The binder covers a mixed surface of strand, helix and loop on the SunI-like PH domain-containing protein of an unclassified Bacillus, named for its likeness to the sublancin immunity protein. An exposed strand edge offers backbone hydrogen bonds, with hydrophobic and charged side chains nearby.

Target sequence: MTVEIMDNEDFIILKWQLSHIEIPKNDILSIKQDDTYAGDPSATVRLGFPYASTDRLLIETRHDKYLVFTNESPKFLRILQTEVK

Starting antibody Fv: VH: DVQLQESGPSLVKPSQTLSLTCSVTGDSVATTQQSWIRKFPGNRLEYMGYVLYEIFISYNPSLKSRISITRDTSKNQYYLDLNSVTTEDTATYYCANRLNAYWGQGTLVTVSA VL: DIVLTQSPATLSVTPGNSVSLSCRASQSVGSDLHWYQQKSHESPRLLIKFATQLVSGIPSRFSGSGSGTDFTLSINSVETEDFGMYFCQQIRKLPYTFGGGTKLEIK

Predicted structure:
Amino acid sequence: MTVEIMDNEDFIILKWQLSHIEIPKNDILSIKQDDTYAGDPSATVRLGFPYASTDRLLIETRHDKYLVFTNESPKFLRILQTEVK
Amino acid sequence: DVQLQESGPSLVKPSQTLSLTCSVTGDSVATTQQSWIRKFPGNRLEYMGYVLYEIFISYNPSLKSRISITRDTSKNQYYLDLNSVTTEDTATYYCANRLNAYWGQGTLVTVSA
Amino acid sequence: DIVLTQSPATLSVTPGNSVSLSCRASQSVGSDLHWYQQKSHESPRLLIKFATQLVSGIPSRFSGSGSGTDFTLSINSVETEDFGMYFCQQIRKLPYTFGGGTKLEIK
């Protein structure tokens, strides 16, 4: 399957195979689509199959740069942009 | 080459809303963390809050209920609204991004009758 | 709120000498501390991120040390362009508070 992306009140959660990564929202500096050929080479953490998805998220945090190969990135970006009332 | 520039009125009357704009070049307001900081007379700096996406907004509790930080990604701008101002809100206001790595030039806002 | 106490309030130095500026936090902030320089009529400039990491483009005479509650900004061989205000900021816990600053001035 693809990398699953979820969020709760305080965290962004990445699930891939047996990995469960929680990223505090306050640690995040940017979230964007990655448009490089094989993924941003500066990424310190890479999750998912690089050839299986054209959708890649780059999550820059205080400590790490996550490159996430997922077909869920358009859905996730839409959720991030939804106003919470 | 990240540049931030504040704009807005330099004088606001008490009880009104202080509204400022930050224009950003060299970085994307749509995808990066944006914040507001102010400096009071006497060199005291106060972190006001940040926005990343619409669901990643955090405000200084001392400003809760009075502060709103919003953005317009089509213009690559973000905004500060501070309601019900008093003379104690007189300060130089700075926009900043990426956990305060880059700062605007600052704009002095005086709250006076 | 985490209180940052900077000392001394004013530090007078002859160019060419080295100085150290102190920032003490009211509770541990780990390495989550930034140092800024602000000259008259300018915006703050980030010098040191995360207590010890020199920002690209900042002269190597600047360095940071410490962790937890006690932090130091060091300037080796002060130059005339270094005079101004220096602030620390903790980025551990919202609100990200600042210290009161140290004024570095010519002796």
């Amino acid at each position: 399957m693809t990398v699953e992306i979820m969020d709760n009140e305080d965290f962004i959660i990445l699930k891939w195979q047996l990995s469960h990564i929680e990223i505090p929202k306050n640690d995040i500096l940017s979230i964007k689509q990655d448009d490089t050929y094989a993924g941003d080479p500066s990424a310190t953490v890479r999750l998912g199959f690089p050839y299986a998805s054209t959708d890649r998220l780059l999550i820059e945090t205080r400590h790490d740069k996550y490159l996430v190969f997922t077909n869920e990135s358009p859905k996730f970006l839409r959720i991030l942009q939804t106003e919470v009332k | 080459d990240v540049q931030l520039q504040e704009s807005g009125p330099s004088l606001v009357k008490p009880s009104q809303t202080l509204s400022l704009t930050c224009s950003v070049t060299g970085d994307s307001v749509a995808t990066t963390q944006q914040s507001w900081i102010r400096k009071f007379p006497g060199n005291r700096l106060e972190y006001m809050g940040y926005v990343l996406y619409e669901i990643f907004i955090s405000y200084n509790p001392s400003l809760k209920s009075r502060i709103s930080i919003t953005r317009d990604t089509s213009k690559n701008q973000y905004y500060l609204d501070l309601n019900s101002v008093t003379t104690e809100d007189t300060a130089t206001y700075y926009c900043a991004n990426r956990l305060n790595a880059y700062w605007g030039q600052g704009t002095l806002v005086t709250v006076s009758a | 709120d985490i209180v940052l106490t900077q000392s001394p309030a004013t530090l007078s130095v002859t160019p060419g000498n080295s100085v150290s500026l102190s920032c003490r936090a009211s509770q541990s902030v780990g390495s989550d501390l930034h140092w800024y320089q602000q000259k008259s009529h300018e915006s703050p400039r980030l010098l040191i991120k995360f207590a010890t990491q020199l920002v690209s483009g900042i002269p190597s005479r600047f360095s940071g040390s410490g962790s937890g509650t006690d932090f130091t900004l060091s300037i080796n061989s002060v130059e005339t362009e270094d005079f101004g205000m220096y602030f620390c900021q903790q980025i551990r816990k919202l609100p990200y508070t600042f210290g009161g600053g140290t004024k570095l001035e010519i002796k």

HC and LC mark the binder's heavy and light chains, each numbered sequentially, and residues without either label belong to the target. All structures and binding changes here are computed predictions, not observations.

## Candidate 1: HC R98G

I'd call HC R98G a heavy loser for predicted binding. In the starting design, our first reference, HC Arg98 of CDR-H3 forms a salt bridge with Glu60. With glycine, the complex cannot be modelled reliably. Losing the charge pair, and perhaps loosening the loop, is the likely cause, and the arginine stays.

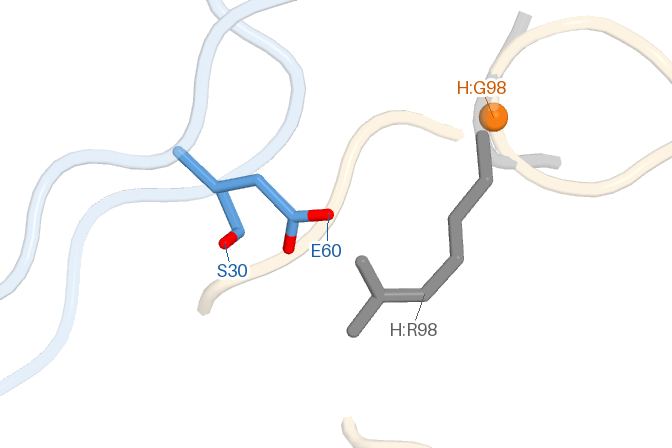
HC R98G beside Ser30 and Glu60, with the old side chain gray, the new residue orange and the target's residues blue. The close-ups each come from a single predicted structure, whose polar contacts are dashed; the discussion ignores those that don't recur across predictions.

## Candidate 2: HC Q33R + HC F56L

The HC Q33R + HC F56L change helps predicted binding. In CDR-H1, HC Arg33 keeps glutamine's backbone pairing and packing with Leu29 and adds hydrogen bonds to the backbones of Asn26 and Ile28, despite lying near the like-charged Arg62.

In CDR-H2, HC Phe56 touches Ile12, Lys25 and Leu80, whereas leucine here touches only Lys25. Its neighbor HC Ile55 gains a backbone hydrogen bond with Leu80, so the smaller residue may let the loop settle. Neither change can be credited alone, and both enter the reference.

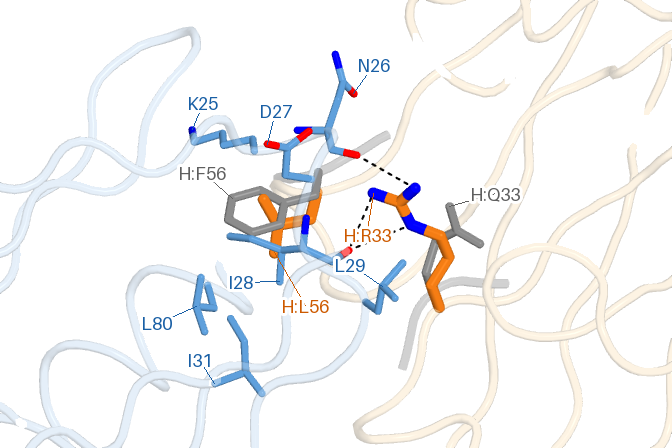
HC Q33R + HC F56L among Lys25, Asn26, Ile28, Leu29 and Leu80.

## Candidate 3: HC I55R

Here is the call for HC I55R: predicted binding is sharply up. Isoleucine contacts only Leu80. Arginine preserves that contact, forms a salt bridge with Asp7, lies against Ile79 and Val84, and hydrogen-bonds with Lys25, Ile79 and Thr82. It probably suits the site because its aliphatic stem covers hydrophobic surface while its charged tip reaches polar partners. This becomes the reference.

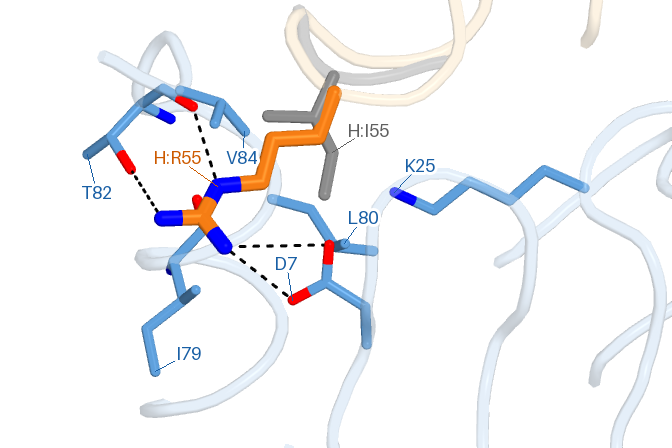
HC I55R with Asp7, Lys25, Ile79, Leu80, Thr82 and Val84.

## Candidate 4: HC T31I + HC L52F + HC L56R

The predicted outcome of HC T31I + HC L52F + HC L56R is a large loss of binding. In the reference, HC Thr31 pairs with the Ile31 backbone, and both leucines rest against Ile28 and Ile31. Added bulk and charge may disrupt this hydrophobic patch, but the variant has no dependable placement to confirm it. None of the changes is kept.

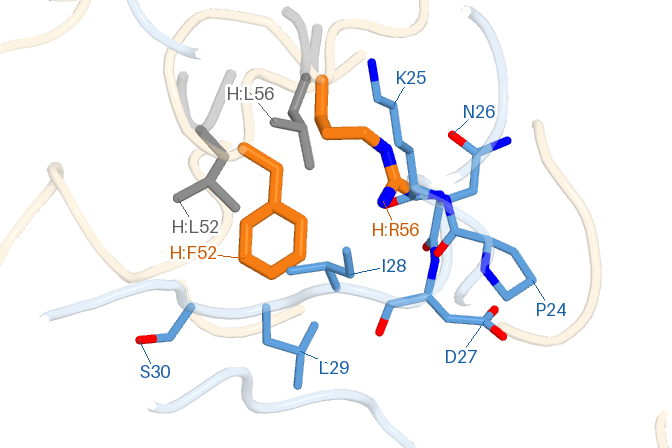
HC L52F + HC L56R laid onto the reference pose, near the target stretch from Pro24 to Ser30.

## Candidate 5: HC R55I + LC I91L

Computationally, the binder carrying HC R55I + LC I91L binds much less favorably than the reference. Restoring HC Ile55 removes the Asp7 salt bridge and the bonds to Lys25, Ile79 and Thr82. LC Leu91 keeps isoleucine's backbone bond to Arg62. Given candidate 3, the heavy-chain reversal is the likelier cause, and both changes are dropped.

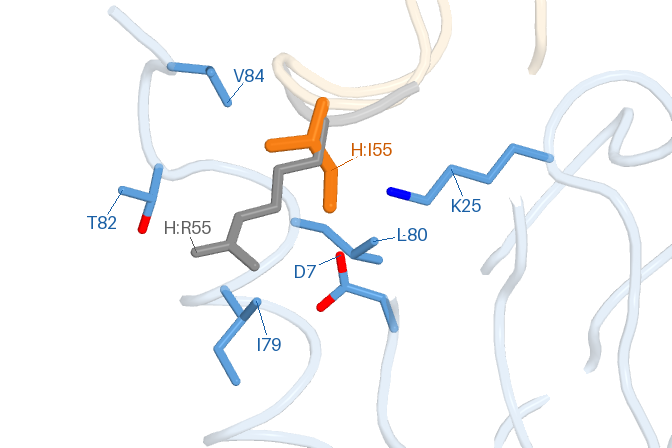
HC R55I beside Asp7, Ile79, Leu80, Thr82 and Val84.

## Candidate 6: HC T32E + LC I91D + LC L94F

I'd call HC T32E + LC I91D + LC L94F a winner for predicted binding. HC Glu32 hydrogen-bonds to Ser30, where threonine only rests against it. In CDR-L3, LC Asp91 retains the backbone bond to Arg62 and adds a salt bridge, while LC Phe94 covers Asn26, which leucine hardly reaches.

HC Arg33 and HC Arg55 give up some hydrogen bonds, but the better match of charge and shape seems to outweigh that. The changes join the reference together, their separate contributions unknown.

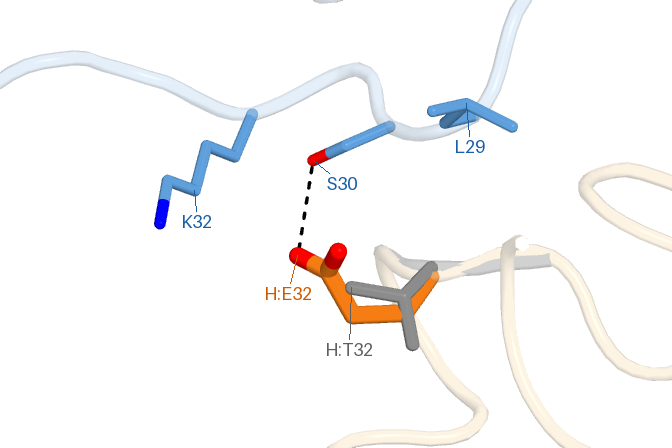
HC T32E next to Leu29, Ser30 and Lys32.

## Candidate 7: HC L56Y

The HC L56Y change badly hurts predicted binding. HC Leu56 by now nestles among Lys25, Ile28, Ile31 and Leu80. Tyrosine touches all of these and Ile12 too, but HC Arg55 loses its backbone bond to Lys25. The ring may push the loop out of position, so wider contact need not mean a better fit. Leucine stays.

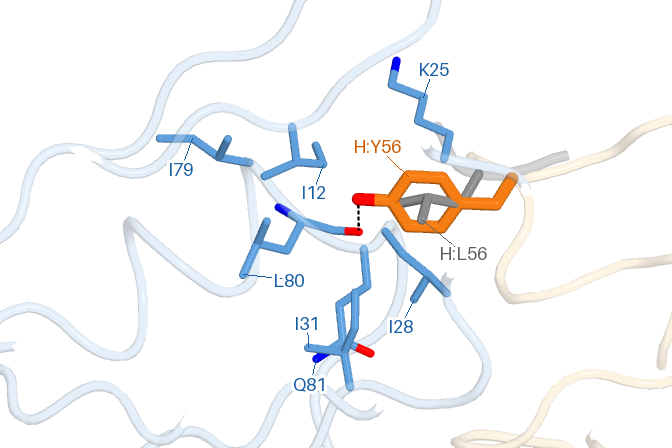
HC L56Y among Ile12, Lys25, Ile28, Ile31 and Leu80.

## Candidate 8: HC T31E + HC Y50W + LC F94L

Here is the call for HC T31E + HC Y50W + LC F94L: modelled binding is down. HC Glu31 still pairs with Ile31 but loses threonine's backbone bond to Ser30. HC Trp50 forfeits tyrosine's hydrogen bonds to Lys25 and Asn26, and LC Leu94 only grazes Asn26. Elsewhere, HC Glu32 trades Ser30 for a salt bridge with Lys32, and HC Arg98 loses its bridge to Glu60. Uncovering Asn26 is one plausible cause among several. The reference stands.

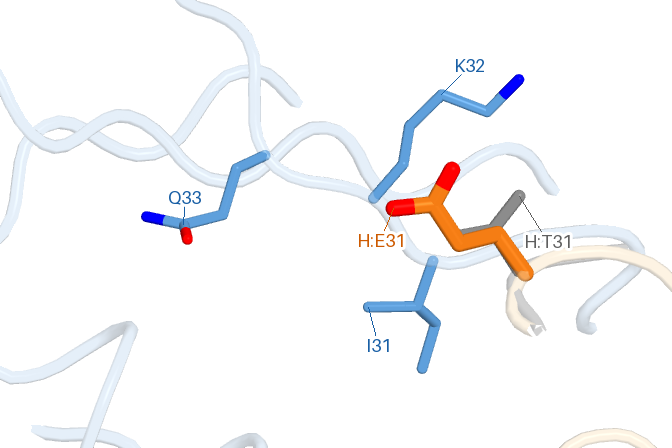
HC T31E beside the target's Ile31, Lys32 and Gln33.

## Candidate 9: HC Y50K + HC R55L

For engagement of the target, the computed outcome of HC Y50K + HC R55L is a loss. HC Lys50 holds Asn26 but lacks tyrosine's bond to the Lys25 backbone. HC Leu55 still meets Leu80 and Val84, yet cannot pair with Asp7. Hydrophobic contact seems to replace only part of arginine's role, and neither change is adopted.

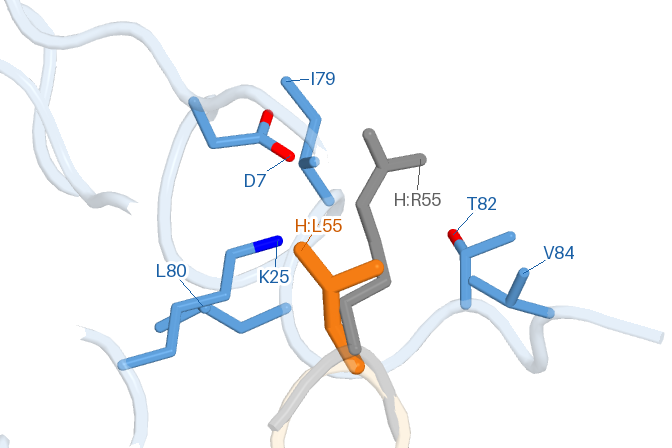
HC R55L with Asp7, Lys25, Leu80 and Val84.

## Candidate 10: HC Y53G + HC E54R + HC L56F

In the model, HC Y53G + HC E54R + HC L56F binds far less well than the reference. Glycine removes a ring that contacts Ile31, Leu77, Leu80 and Gln81, along with a hydrogen bond to the Ile31 backbone. HC Arg54 gains a salt bridge with Glu83 and HC Phe56 reaches Ile12, but the loop's backbone bonds to Leu80 disappear. A new charge pair apparently cannot offset a poorly seated CDR-H2, and the set is discarded.

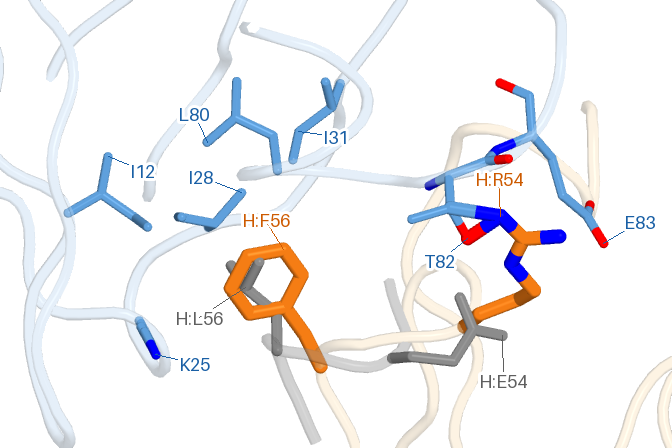
HC E54R + HC L56F near Ile12, Lys25, Leu80 and Glu83.

## Candidate 11: HC R33H + HC R55K

I'd call HC R33H + HC R55K a loser by a wide margin for predicted binding. The reference arginines reach the Asn26 backbone and Asp7, respectively. Histidine is shorter, and lysine keeps the charge without arginine's broad hydrogen-bonding tip. Either could matter, but the modelled complex is too uncertain to tell. Both arginines remain.

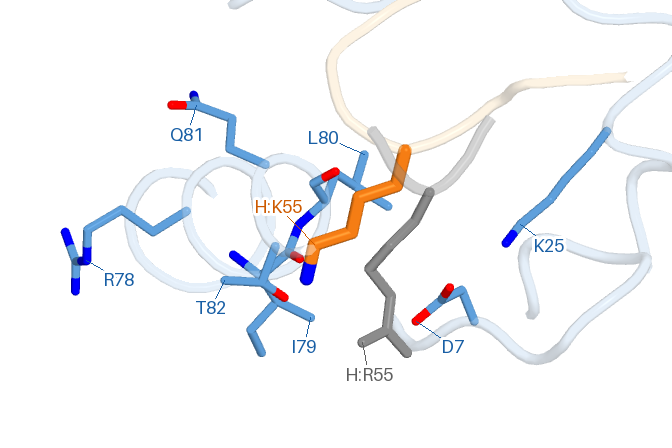
HC R55K superimposed on the reference pose, near Asp7, Lys25, Leu80 and Thr82.

## Candidate 12: HC E32T + HC R55S + HC L56F

The HC E32T + HC R55S + HC L56F change is expected to hurt binding severely. HC Thr32 loses the hydrogen bond to Ser30. HC Ser55 touches Glu83 but gives up Asp7 and the hydrophobic surface around Leu80, while HC Phe56 again extends to Ile12. Earlier candidates cast suspicion on both CDR-H2 changes, and the reference is unchanged.

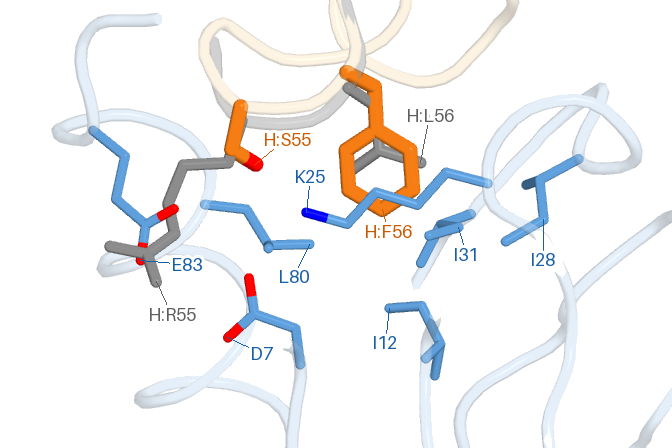
HC R55S + HC L56F with Asp7, Ile12, Lys25, Leu80 and Glu83.

## Candidate 13: HC R33F

Here is the call for HC R33F: computed binding is steeply down. HC Arg33 lies along Leu29 and bonds to the Asn26 backbone. Phenylalanine's ring cannot donate such a bond, a possible explanation that goes unchecked because no trustworthy complex emerges. Arginine is retained.

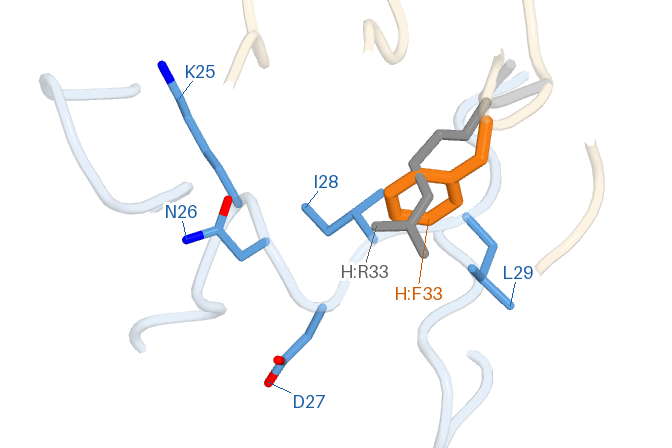
HC R33F overlaid on the reference pose, beside the target stretch from Lys25 to Leu29.

## Candidate 14: HC R33T

The predicted outcome of HC R33T is a major loss of binding. The binder's placement is again uncertain. Threonine is polar but short and branched, whereas arginine and the original glutamine both lie against Leu29. This suggests that the position needs reach as well as hydrogen bonding, and the change is rejected.

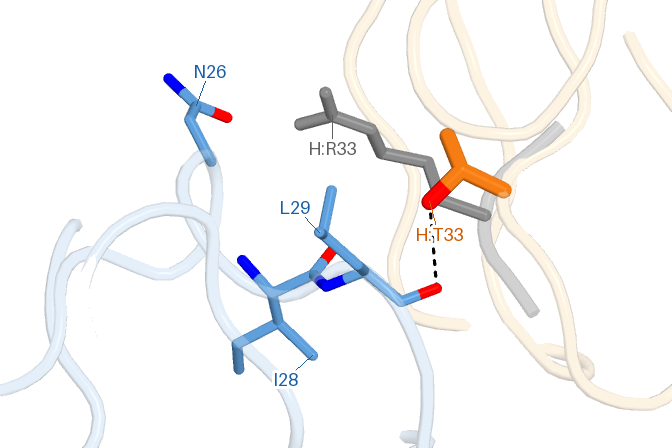
HC R33T near Asn26, Ile28 and Leu29.

## Candidate 15: HC L56H + HC L99M

Computationally, HC L56H + HC L99M binds very unfavorably compared with the reference. HC Met99 keeps leucine's contacts with Leu29 and Arg62. HC His56 hydrogen-bonds to the Lys25 and Leu80 backbones but leaves Ile31, and HC Tyr53 loses its Ile31 bond and Leu80 contact. A polar ring may unsettle this hydrophobic patch, although methionine cannot be cleared. Neither is carried forward.

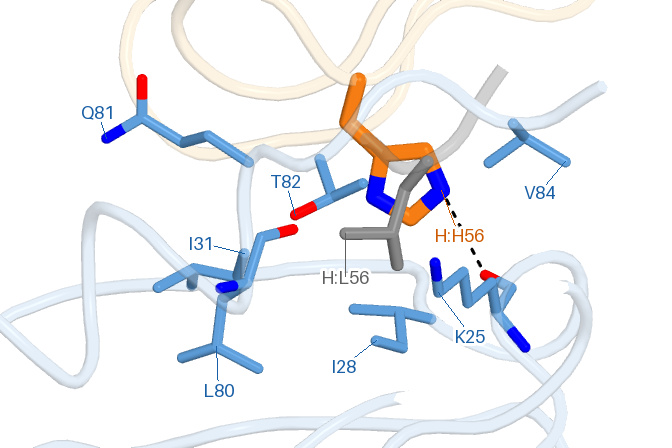
HC L56H among Lys25, Ile28, Ile31, Leu80, Gln81 and Val84.

## What the predictions favor

The best design is candidate 6, predicted to bind far better than the start. It carries HC T32E + HC Q33R + HC I55R + HC F56L + LC I91D + LC L94F.

Its sequence: VH: DVQLQESGPSLVKPSQTLSLTCSVTGDSVATERQSWIRKFPGNRLEYMGYVLYERLISYNPSLKSRISITRDTSKNQYYLDLNSVTTEDTATYYCANRLNAYWGQGTLVTVSA VL: DIVLTQSPATLSVTPGNSVSLSCRASQSVGSDLHWYQQKSHESPRLLIKFATQLVSGIPSRFSGSGSGTDFTLSINSVETEDFGMYFCQQDRKFPYTFGGGTKLEIK

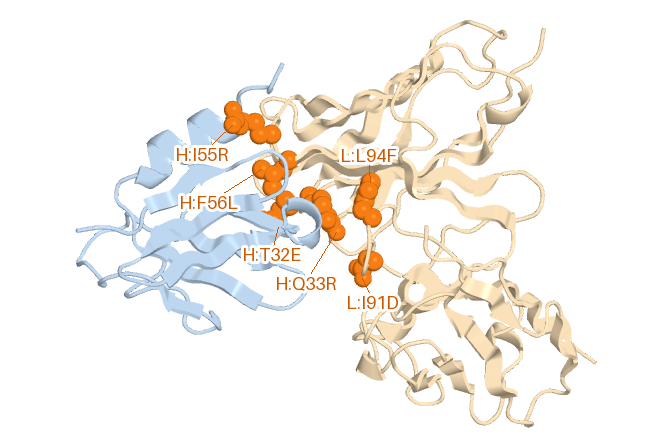
The whole complex, with the target pale blue, the binder pale orange and side chains that differ from the start as orange spheres.

The predictions most clearly favor arginine at HC 55 to cross the Leu80 surface and reach Asp7, at HC 33 to follow Leu29 and bond to the Asn26 backbone, and at HC 98 to pair with Glu60. At HC 56 they favor a compact hydrophobic leucine against Ile28, Ile31 and Leu80.

With less certainty, since these positions change only in groups, they favor tyrosines at HC 50 and HC 53 for combined packing and hydrogen bonding, HC Glu32 facing Ser30, LC Asp91 facing Arg62, and LC Phe94 over Asn26.

They argue against shortening those arginines or making them hydrophobic, against rings and probably charge at HC 56, and against new contacts gained at the expense of CDR-H2's backbone bonds to Lys25 and Leu80.